Our problem today is a surface that wants two opposite things at once. At its center is a greasy patch of aliphatic and aromatic side chains, which would like to be covered by something equally greasy. Around that patch sit several arginines and lysines, which call for negative charge, and scattered among them are a few acidic residues, which push negative charge away. A binder here has to bury oil and place its charges with care, often on the same helix.

The surface belongs to a GIY-YIG nuclease family protein from Chitinophagaceae, possibly one domain of it. Nothing you'll hear about was measured: the structures are modelled, and the binding effects are judged in silico, from how favorably a model rates the interface.

Here is the target: MTYSVYIVSNFGRTVFYIGVTNDLIRRVREHRKGESKFTSDYKCKFLVYYEDFSDILKAIAREKLLKSWKREWKIAMIRKVNPGLEDLGKGWE

And here is the starting binder, a helical miniprotein of 92 residues: DEEDEEKLIELIFELYEAIFDGDEDSPENYKAFKNLIKAIAKKDEKSVIKYLAKLLASMDKEFTKDFLNELDKNIKDKKFVKELKKEVKKNQ

Predicted structure:
């Protein structure tokens, strides 16, 4: 089973939400619809980054680490693989 | 049941996000969460119930009620859900 640590952002890329999931496509769809049942971040609809893991504990540790980072460090990391901060989930509707 | 396990893991990630969504650092909850994950991997249902109930005890009653309702909707193993609800009541 694949586990993903992912980052979604708002239209202006001023807010970044970091999450972990066992189904990235489903979770991205939930963010787009604003349908997160237990956590809500309706404005962060655009997937700008993800990493896949086979080990659930490694995915959780990575998510915790990224949440501790300064915003600038997160953006620098994202730009290495997604320089334009583009929506990687485009077409996943 | 593989379908139950996938849905349980999905709900557990949502619980994790709710517990750690703020700036609060809780080493006790993080340990319980890791132990929950290990118990799922070992198919140790009693430990799954124990640690999941412990994590839910850190949440308010409204959240716990909503989470248990989602479990009841999505998990086919109703004996598991019933035993979890019983354990949660002990912590209230």
């Amino acid at each position: 089973m694949t586990y993903s640590v992912y980052i979604v952002s708002n239209f202006g890329r001023t807010v970044f939400y970091i999450g972990v999931t066992n189904d990235l496509i489903r979770r991205v769809r939930e963010h787009r619809k604003g349908e997160s049942k237990f956590t809500s971040d309706y404005k962060c609809k655009f997937l700008v980054y993800y990493e896949d893991f086979s080990d659930i504990l490694k995915a959780i540790a990575r998510e915790k680490l990224l949440k501790s980072w300064k915003r600038e460090w997160k953006i620098a990391m994202i730009r290495k693989v997604n320089p334009g901060l583009e929506d990687l989930g485009k077409g996943w509707e | 049941d593989e379908e139950d396990e996938e849905k349980l893991i999905e709900l557990i990630f949502e619980l994790y996000e709710a517990i750690f969504d703020g700036d609060e650092d809780s080493p006790e909850n993080y340990k319980a969460f890791k132990n929950l994950i290990k118990a799922i991997a070992k198919k140790d249902e009693k430990s799954v119930i124990k640690y999941l109930a412990k994590l839910l005890a850190s949440m308010d009653k409204e959240f716990t009620k909503d989470f248990l309702n989602e479990l009841d909707k999505n998990i086919k193993d109703k004996k598991f859900v019933k035993e979890l609800k019983k354990e949660v009541k002990k912590n209230q």

Helix 1 of the binder does most of the work. Its Phe13 sits in the greasy patch, against the target's Tyr3, Val20, Thr21, Ile56 and Ile60. Around it, the binder's Glu10 pairs with the target's Arg26, and Glu17 with Arg27. Helix 2 lies along the target's Ile56, Leu57 and Ile60, using Tyr30, Phe33, Lys34, Ile37 and Lys38. Helix 4 reaches the target's Phe38 with Phe63 and Phe67, and Lys37 with Glu70. This design is our first baseline, and each variant is compared with the best design so far.

We begin near the start of helix 1, with Glu6 to Ala on the binder: predicted binding is flat against the baseline, which stays as it is. Glu6 touches the target's Met1, and its backbone hydrogen-bonds to Asn22. Alanine loses the contact with Met1 but keeps the backbone bond, since that never depended on the side chain. The glutamate side chain probably contributes little here.

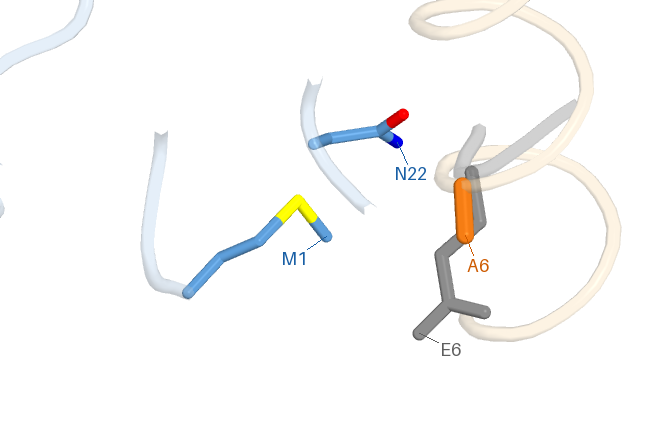
Glu6 to Ala, with the old side chain in gray, the new one in orange, and the target's Met1 and Asn22 in blue. The close-ups each come from a single predicted structure, whose polar contacts are dashed; the text follows the consensus of the predictions, so the two can differ.

The next variant carries four mutations: Glu10 to Arg, Glu17 to Leu, Asp25 to Glu and Ile37 to His. Under these, the interface is predicted to become far weaker, so none is kept. The model can't place this variant reliably, so there are no new contacts to read. What we do know is what was there before: Glu10 and Glu17 each held a salt bridge to a target arginine, and Ile37 covered the target's Ile56 and Leu57. Losing two acids beside a basic surface may well hurt, but the four changes can't be separated.

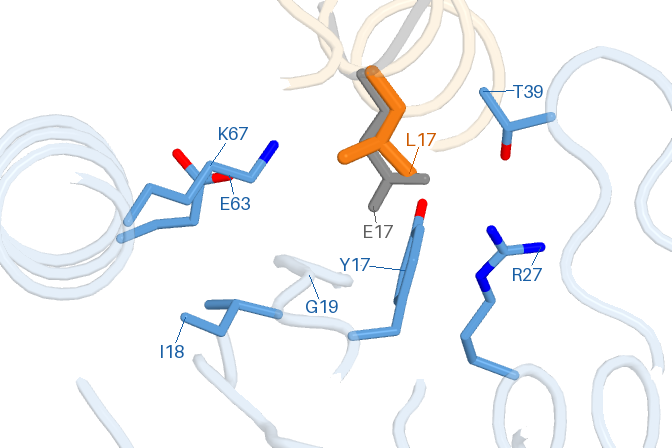
Glu17 to Leu, laid onto the earlier design's pose, near the target's Tyr17, Arg27, Thr39, Glu63 and Lys67.

Now a single mutation in the middle of helix 1, Tyr16 to Pro. With it, the binder likely ranks far below the baseline, and the tyrosine stays. Tyr16 rests on the target's Val20 and Ile60 and hydrogen-bonds to Glu63. Again the model gives no dependable placement. Proline disrupts helices and has neither the ring nor the hydroxyl of tyrosine, so both the helix and the contacts are probably at risk.

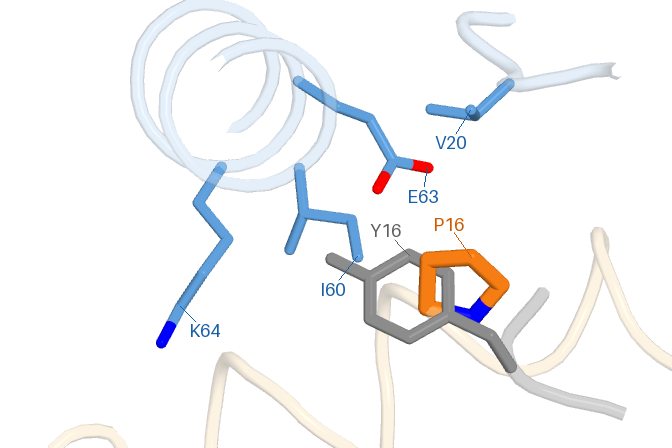
Tyr16 to Pro, beside the target's Val20, Ile60, Glu63 and Lys64.

On helix 2, we turn to Ile37 to Ala. Once this variant is considered, binding to the target is expected to increase greatly relative to the baseline, so Ala37 is carried forward. On its face this is odd. Isoleucine touches the target's Ile56 and Leu57, while alanine touches only Ile56. Elsewhere, the binder's Ile9 gains Met1, Glu14 gains a salt bridge with the target's Lys37, and Glu17 gains a hydrogen bond to Tyr42, while Phe13 and Tyr16 both lose Ile60. Perhaps the smaller side chain lets the helices settle differently, but the contacts alone don't account for so large a gain.

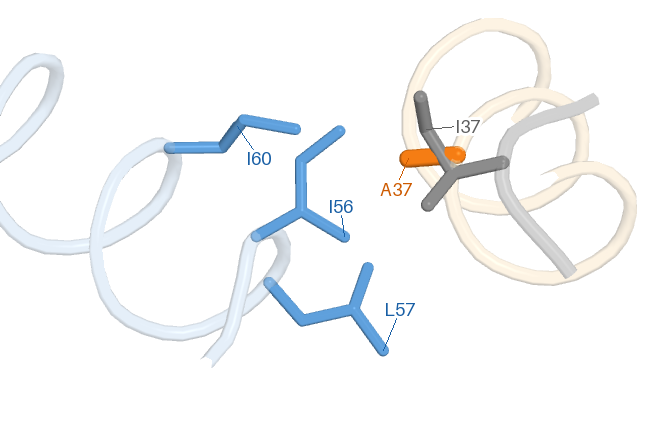
Ile37 to Ala, facing the target's Ile56, Leu57 and Ile60.

Against this new baseline, take Glu17 to Asp, which keeps the charge and shortens the side chain. On this prediction, the mutation would make binding weaker, and glutamate stays. Glu17 hydrogen-bonds to the target's Tyr17 and Tyr42 and pairs with Arg27. Aspartate keeps Tyr17 and Arg27, loses Tyr42, and now lies close to the target's Glu63, a like charge. The shorter acid seems to reach less and to sit less comfortably.

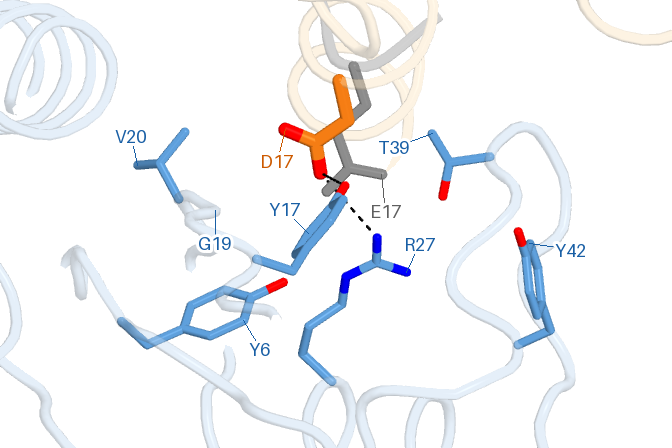
Glu17 to Asp, among the target's Tyr17, Arg27, Thr39 and Tyr42.

The same mutation returns in company: Ile9 to Thr, Glu17 to Asp, Asp21 to Asn and Tyr30 to Trp on the binder, with predicted binding far down against the baseline. None is adopted. Thr9 no longer touches the target's Tyr3. Asp17 keeps its bond to Tyr17 but loses both Tyr42 and Arg27, and Glu14 loses its bridge to the target's Lys37. Trp30 touches the same residues as the tyrosine did, Ile60 and Lys64. Lost charge pairing is a plausible part of the drop, though the four changes share it.

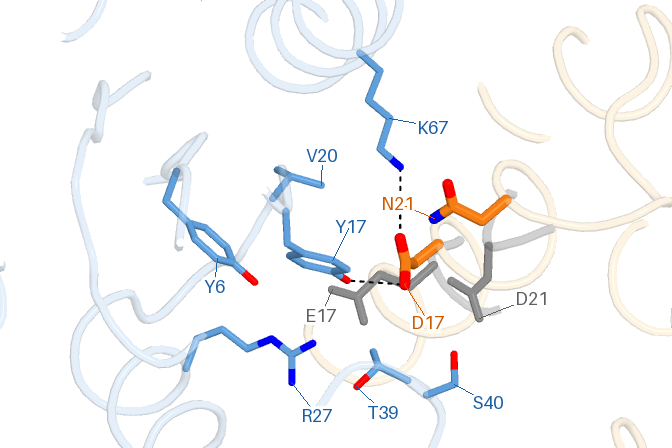
Glu17 to Asp and Asp21 to Asn, near the target's Tyr17, Arg27, Thr39, Ser40 and Lys67.

Next, Glu17 to Leu by itself. Under this mutation, the interface is predicted to become far weaker, and glutamate holds its place. Leucine can neither pair with the target's Arg27 nor hydrogen-bond to Tyr17 and Tyr42. The model finds no trustworthy placement for the variant, so we can't see what replaces those contacts. The likely reason is that an uncharged, nonpolar side chain leaves polar partners unsatisfied.

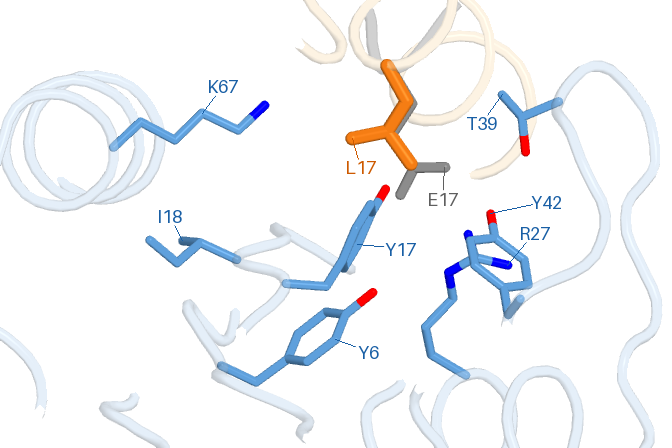
Glu17 to Leu, laid onto the earlier design's pose, near the target's Tyr17, Arg27, Thr39, Tyr42 and Lys67.

Over on helix 4, consider Asp66 to Glu. With it, the binder likely ranks alongside the baseline, which is left unchanged. Both side chains only graze the target's Phe38, and both carry the same charge. A residue at the edge of the interface, changed for a close relative, probably has little to alter.

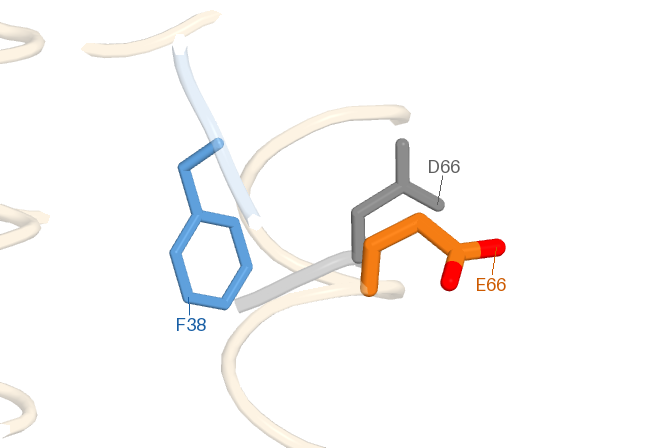
Asp66 to Glu, at the edge of the target's Phe38.

Another group of four follows: Glu6 to Asp, Phe13 to Leu, Tyr16 to Lys and Ala37 to Leu. Once this variant is considered, binding is expected to decrease relative to the baseline, so all four are dropped. Asp6 keeps the contacts of Glu6. Leu13 touches only the target's Val20 and Thr21, where phenylalanine also met Tyr3, Asn22 and Ile56. Lys16 trades a hydrogen bond to Glu63 for a salt bridge, but comes close to the target's Lys67. Leu37 regains Leu57. The thinner cover in the greasy patch may matter most, but nothing here isolates it.

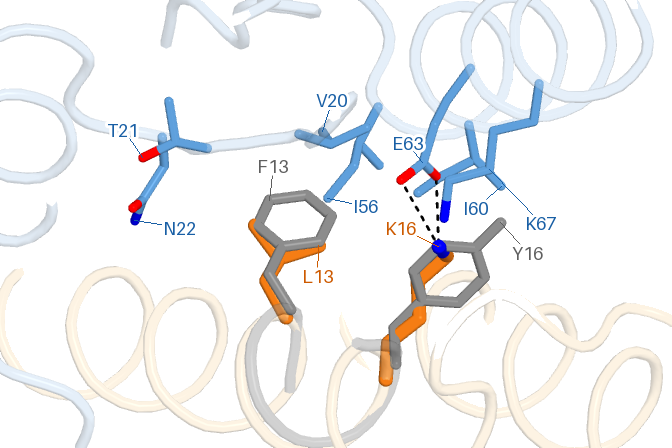
Phe13 to Leu and Tyr16 to Lys, among the target's Val20, Thr21, Ile56, Glu63 and Lys67.

Leu13 comes back in a different set: Glu10 to Arg, Phe13 to Leu, Glu14 to Val and Lys38 to Asn. On this prediction, the four together would make binding weaker, and the baseline stands. Arg10 now faces the target's Arg26, so a salt bridge becomes a meeting of like charges. Val14 still touches Phe38 but gives up the pairing with the target's Lys37. Leu13 loses Tyr3, and Asn38 has only a glancing contact with Leu57. Removing negative charge from a basic surface is the likeliest fault, though the blame is shared.

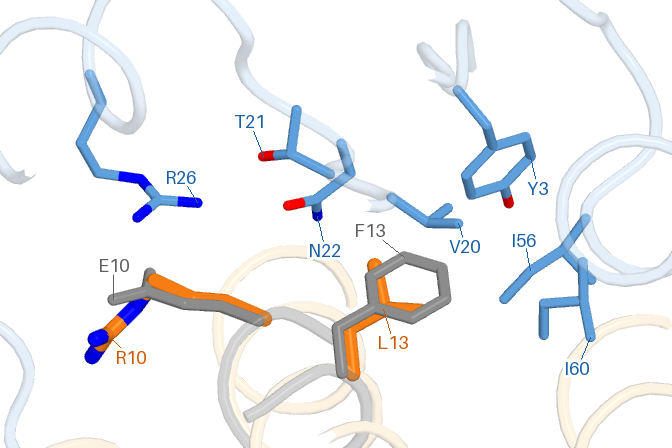
Phe13 to Leu and Glu10 to Arg, near the target's Tyr3, Val20, Arg26, Ile56 and Ile60.

Position 14 now changes alone, Glu14 to Asp on the binder: predicted binding is up against the baseline, and Asp14 is carried forward. Glu14 pairs with the target's Lys37, touches Phe38, and lies uneasily close to Glu30. Aspartate keeps Phe38, pairs with Arg27 instead, and is no longer crowded by Glu30. There are costs: the binder's Glu10 loses its own bridge to Lys37, and Glu17 loses Arg27. Relief from that like charge is one plausible reason for the gain.

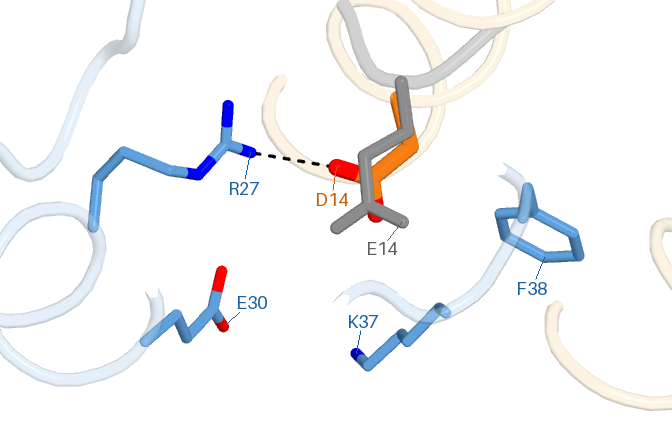
Glu14 to Asp, among the target's Arg27, Glu30, Lys37 and Phe38.

With Ala37 and Asp14 in the baseline, we look at Ile9 to Thr on its own. Under this mutation, the interface is predicted to become weaker, and isoleucine remains. Both side chains touch the target's Met1 and Asn22, so the contact list at this position hardly moves. Threonine is the more polar of the two, and probably gives Met1 a poorer greasy partner.

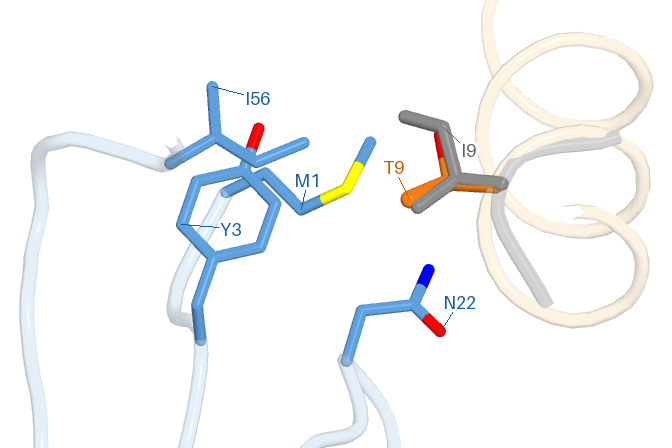
Ile9 to Thr, near the target's Met1, Tyr3, Asn22 and Ile56.

Four more mutations arrive together: Lys7 to Glu, Glu17 to Leu, Asp66 to Phe and Phe67 to Ile. With them, the binder likely ranks far below the baseline, and none is kept. The model again can't settle on a placement. Before the change, Glu17 hydrogen-bonds to the target's Tyr17 and Tyr42, and Phe67 rests on Phe38. Leucine at 17 is costly when tested alone, so it probably contributes here, but the other three can't be judged.

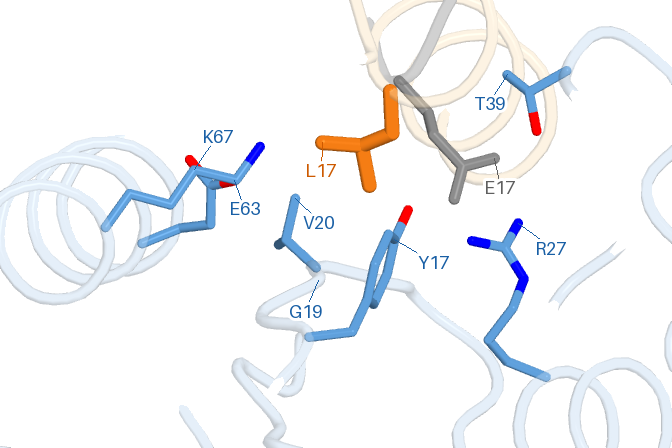
Glu17 to Leu, laid onto the earlier design's pose, near the target's Tyr17, Val20, Arg27, Thr39 and Glu63.

The next set is Glu6 to Tyr, Ala32 to Thr, Ala41 to Arg and Thr64 to Ile. Once this variant is considered, binding is expected to increase relative to the baseline, and all four are carried forward. Tyr6 keeps Met1 and the backbone bond to Asn22, and its side chain adds hydrogen bonds to Asp23 and to the backbone of Asn22. Arg41 forms a salt bridge with the target's Asp55 and covers Leu57. Residues 32 and 64 have no steady contact with the target before or after. The new polar contacts at 6 and 41 are the natural suspects, but we can't divide the credit.

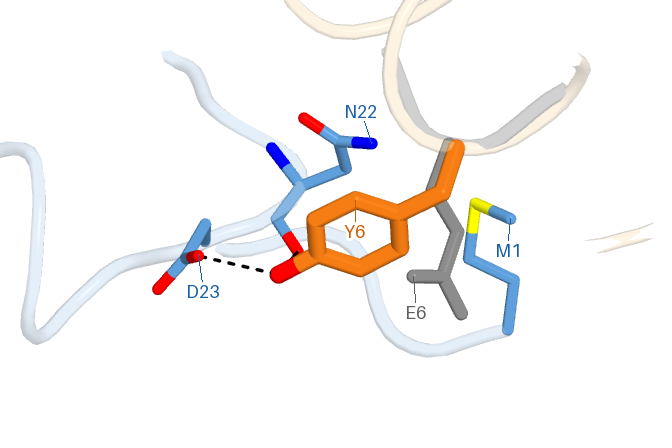
Glu6 to Tyr, beside the target's Met1, Asn22 and Asp23.

On that baseline, consider Glu10 to Gln, Tyr30 to Trp, Lys38 to Val and Phe67 to Ile. On this prediction, the combination would make binding far weaker, and it is set aside. Gln10 hydrogen-bonds to the target's Asp23 but, being neutral, loses the salt bridge with Arg26. Asp14 loses Arg27 as well, and Ile67 no longer has a steady contact with Phe38. Trp30 and Val38 keep the contacts of the residues they replace. Weaker charge pairing and a lost aromatic contact may both count.

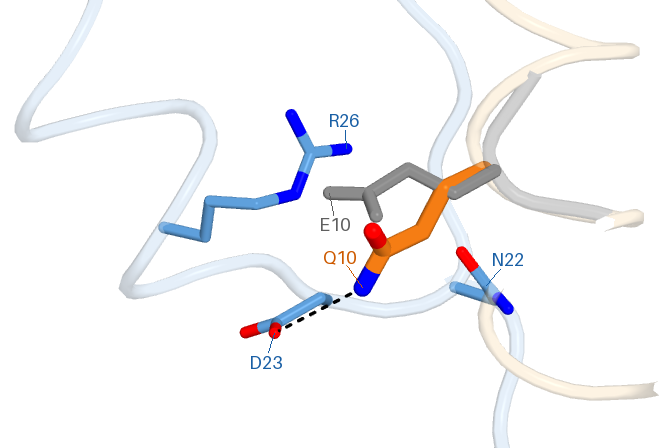
Glu10 to Gln, near the target's Asn22, Asp23 and Arg26.

Then come Tyr6 to Lys, Ile9 to Thr, Glu10 to Gln and Tyr16 to Ala on the binder, with predicted binding far down against the baseline, which is kept. Lys6 forms a salt bridge with the target's Asp23 but loses Met1. Thr9 loses Met1 too, Gln10 gives up its bridge to Arg26, and Ala16 has no steady contact at all where tyrosine met Val20 and Glu63. So much contact disappears at once that a large drop is unsurprising, though no single change can be blamed.

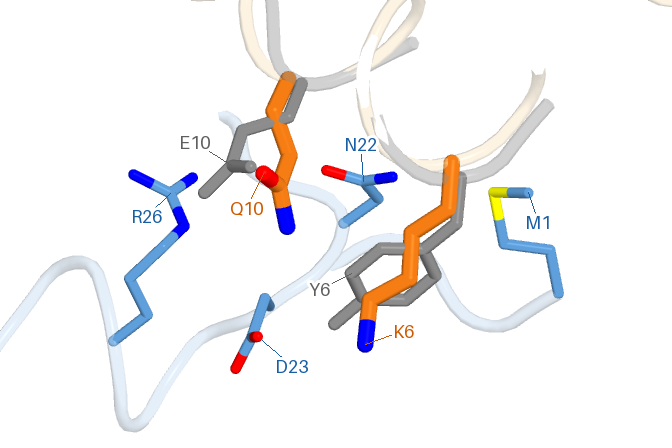
Tyr6 to Lys and Glu10 to Gln, near the target's Met1, Asn22, Asp23 and Arg26.

That leaves the variant with Tyr6, Asp14, Thr32, Ala37, Arg41 and Ile64 as the best overall, predicted to bind far more strongly than the starting design. Its sequence is: DEEDEYKLIELIFDLYEAIFDGDEDSPENYKTFKNLAKAIRKKDEKSVIKYLAKLLASMDKEFIKDFLNELDKNIKDKKFVKELKKEVKKNQ

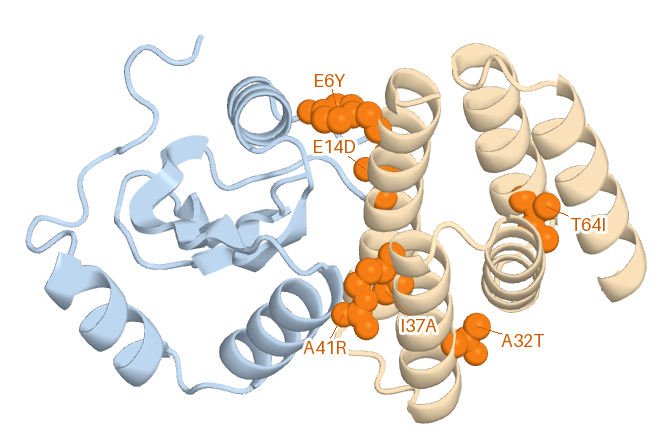
The whole final complex, with the target in pale blue, the binder in pale orange, and the side chains that differ from the start as orange spheres.

So what does this target want from a binder? Most firmly, the predictions favor glutamate at binder position 17, within reach of the target's Tyr17 and Tyr42. Aspartate there is weaker when tested alone, and leucine is far weaker. Position 9 favors a greasy side chain near Met1, since threonine alone costs binding. Position 14 favors a short acid, aspartate over glutamate. Position 37 favors alanine over isoleucine, a reminder that more contact isn't always better. Position 16 doesn't tolerate proline, and tyrosine, which meets both Val20 and Glu63, is the safer choice.

Other lessons are softer, because the mutations came in groups. An acid at 10, facing Arg26, looks worth keeping, as do the aromatics Phe13 in the greasy patch and Phe67 against Phe38. Tyrosine at 6 and arginine at 41 look promising beside Asp23 and Asp55, while the glutamate originally at 6 could become alanine at no predicted cost. What the predictions advise against is positive charge facing the target's arginines, acids crowded against its own acids, and nonpolar side chains where its polar groups need a partner.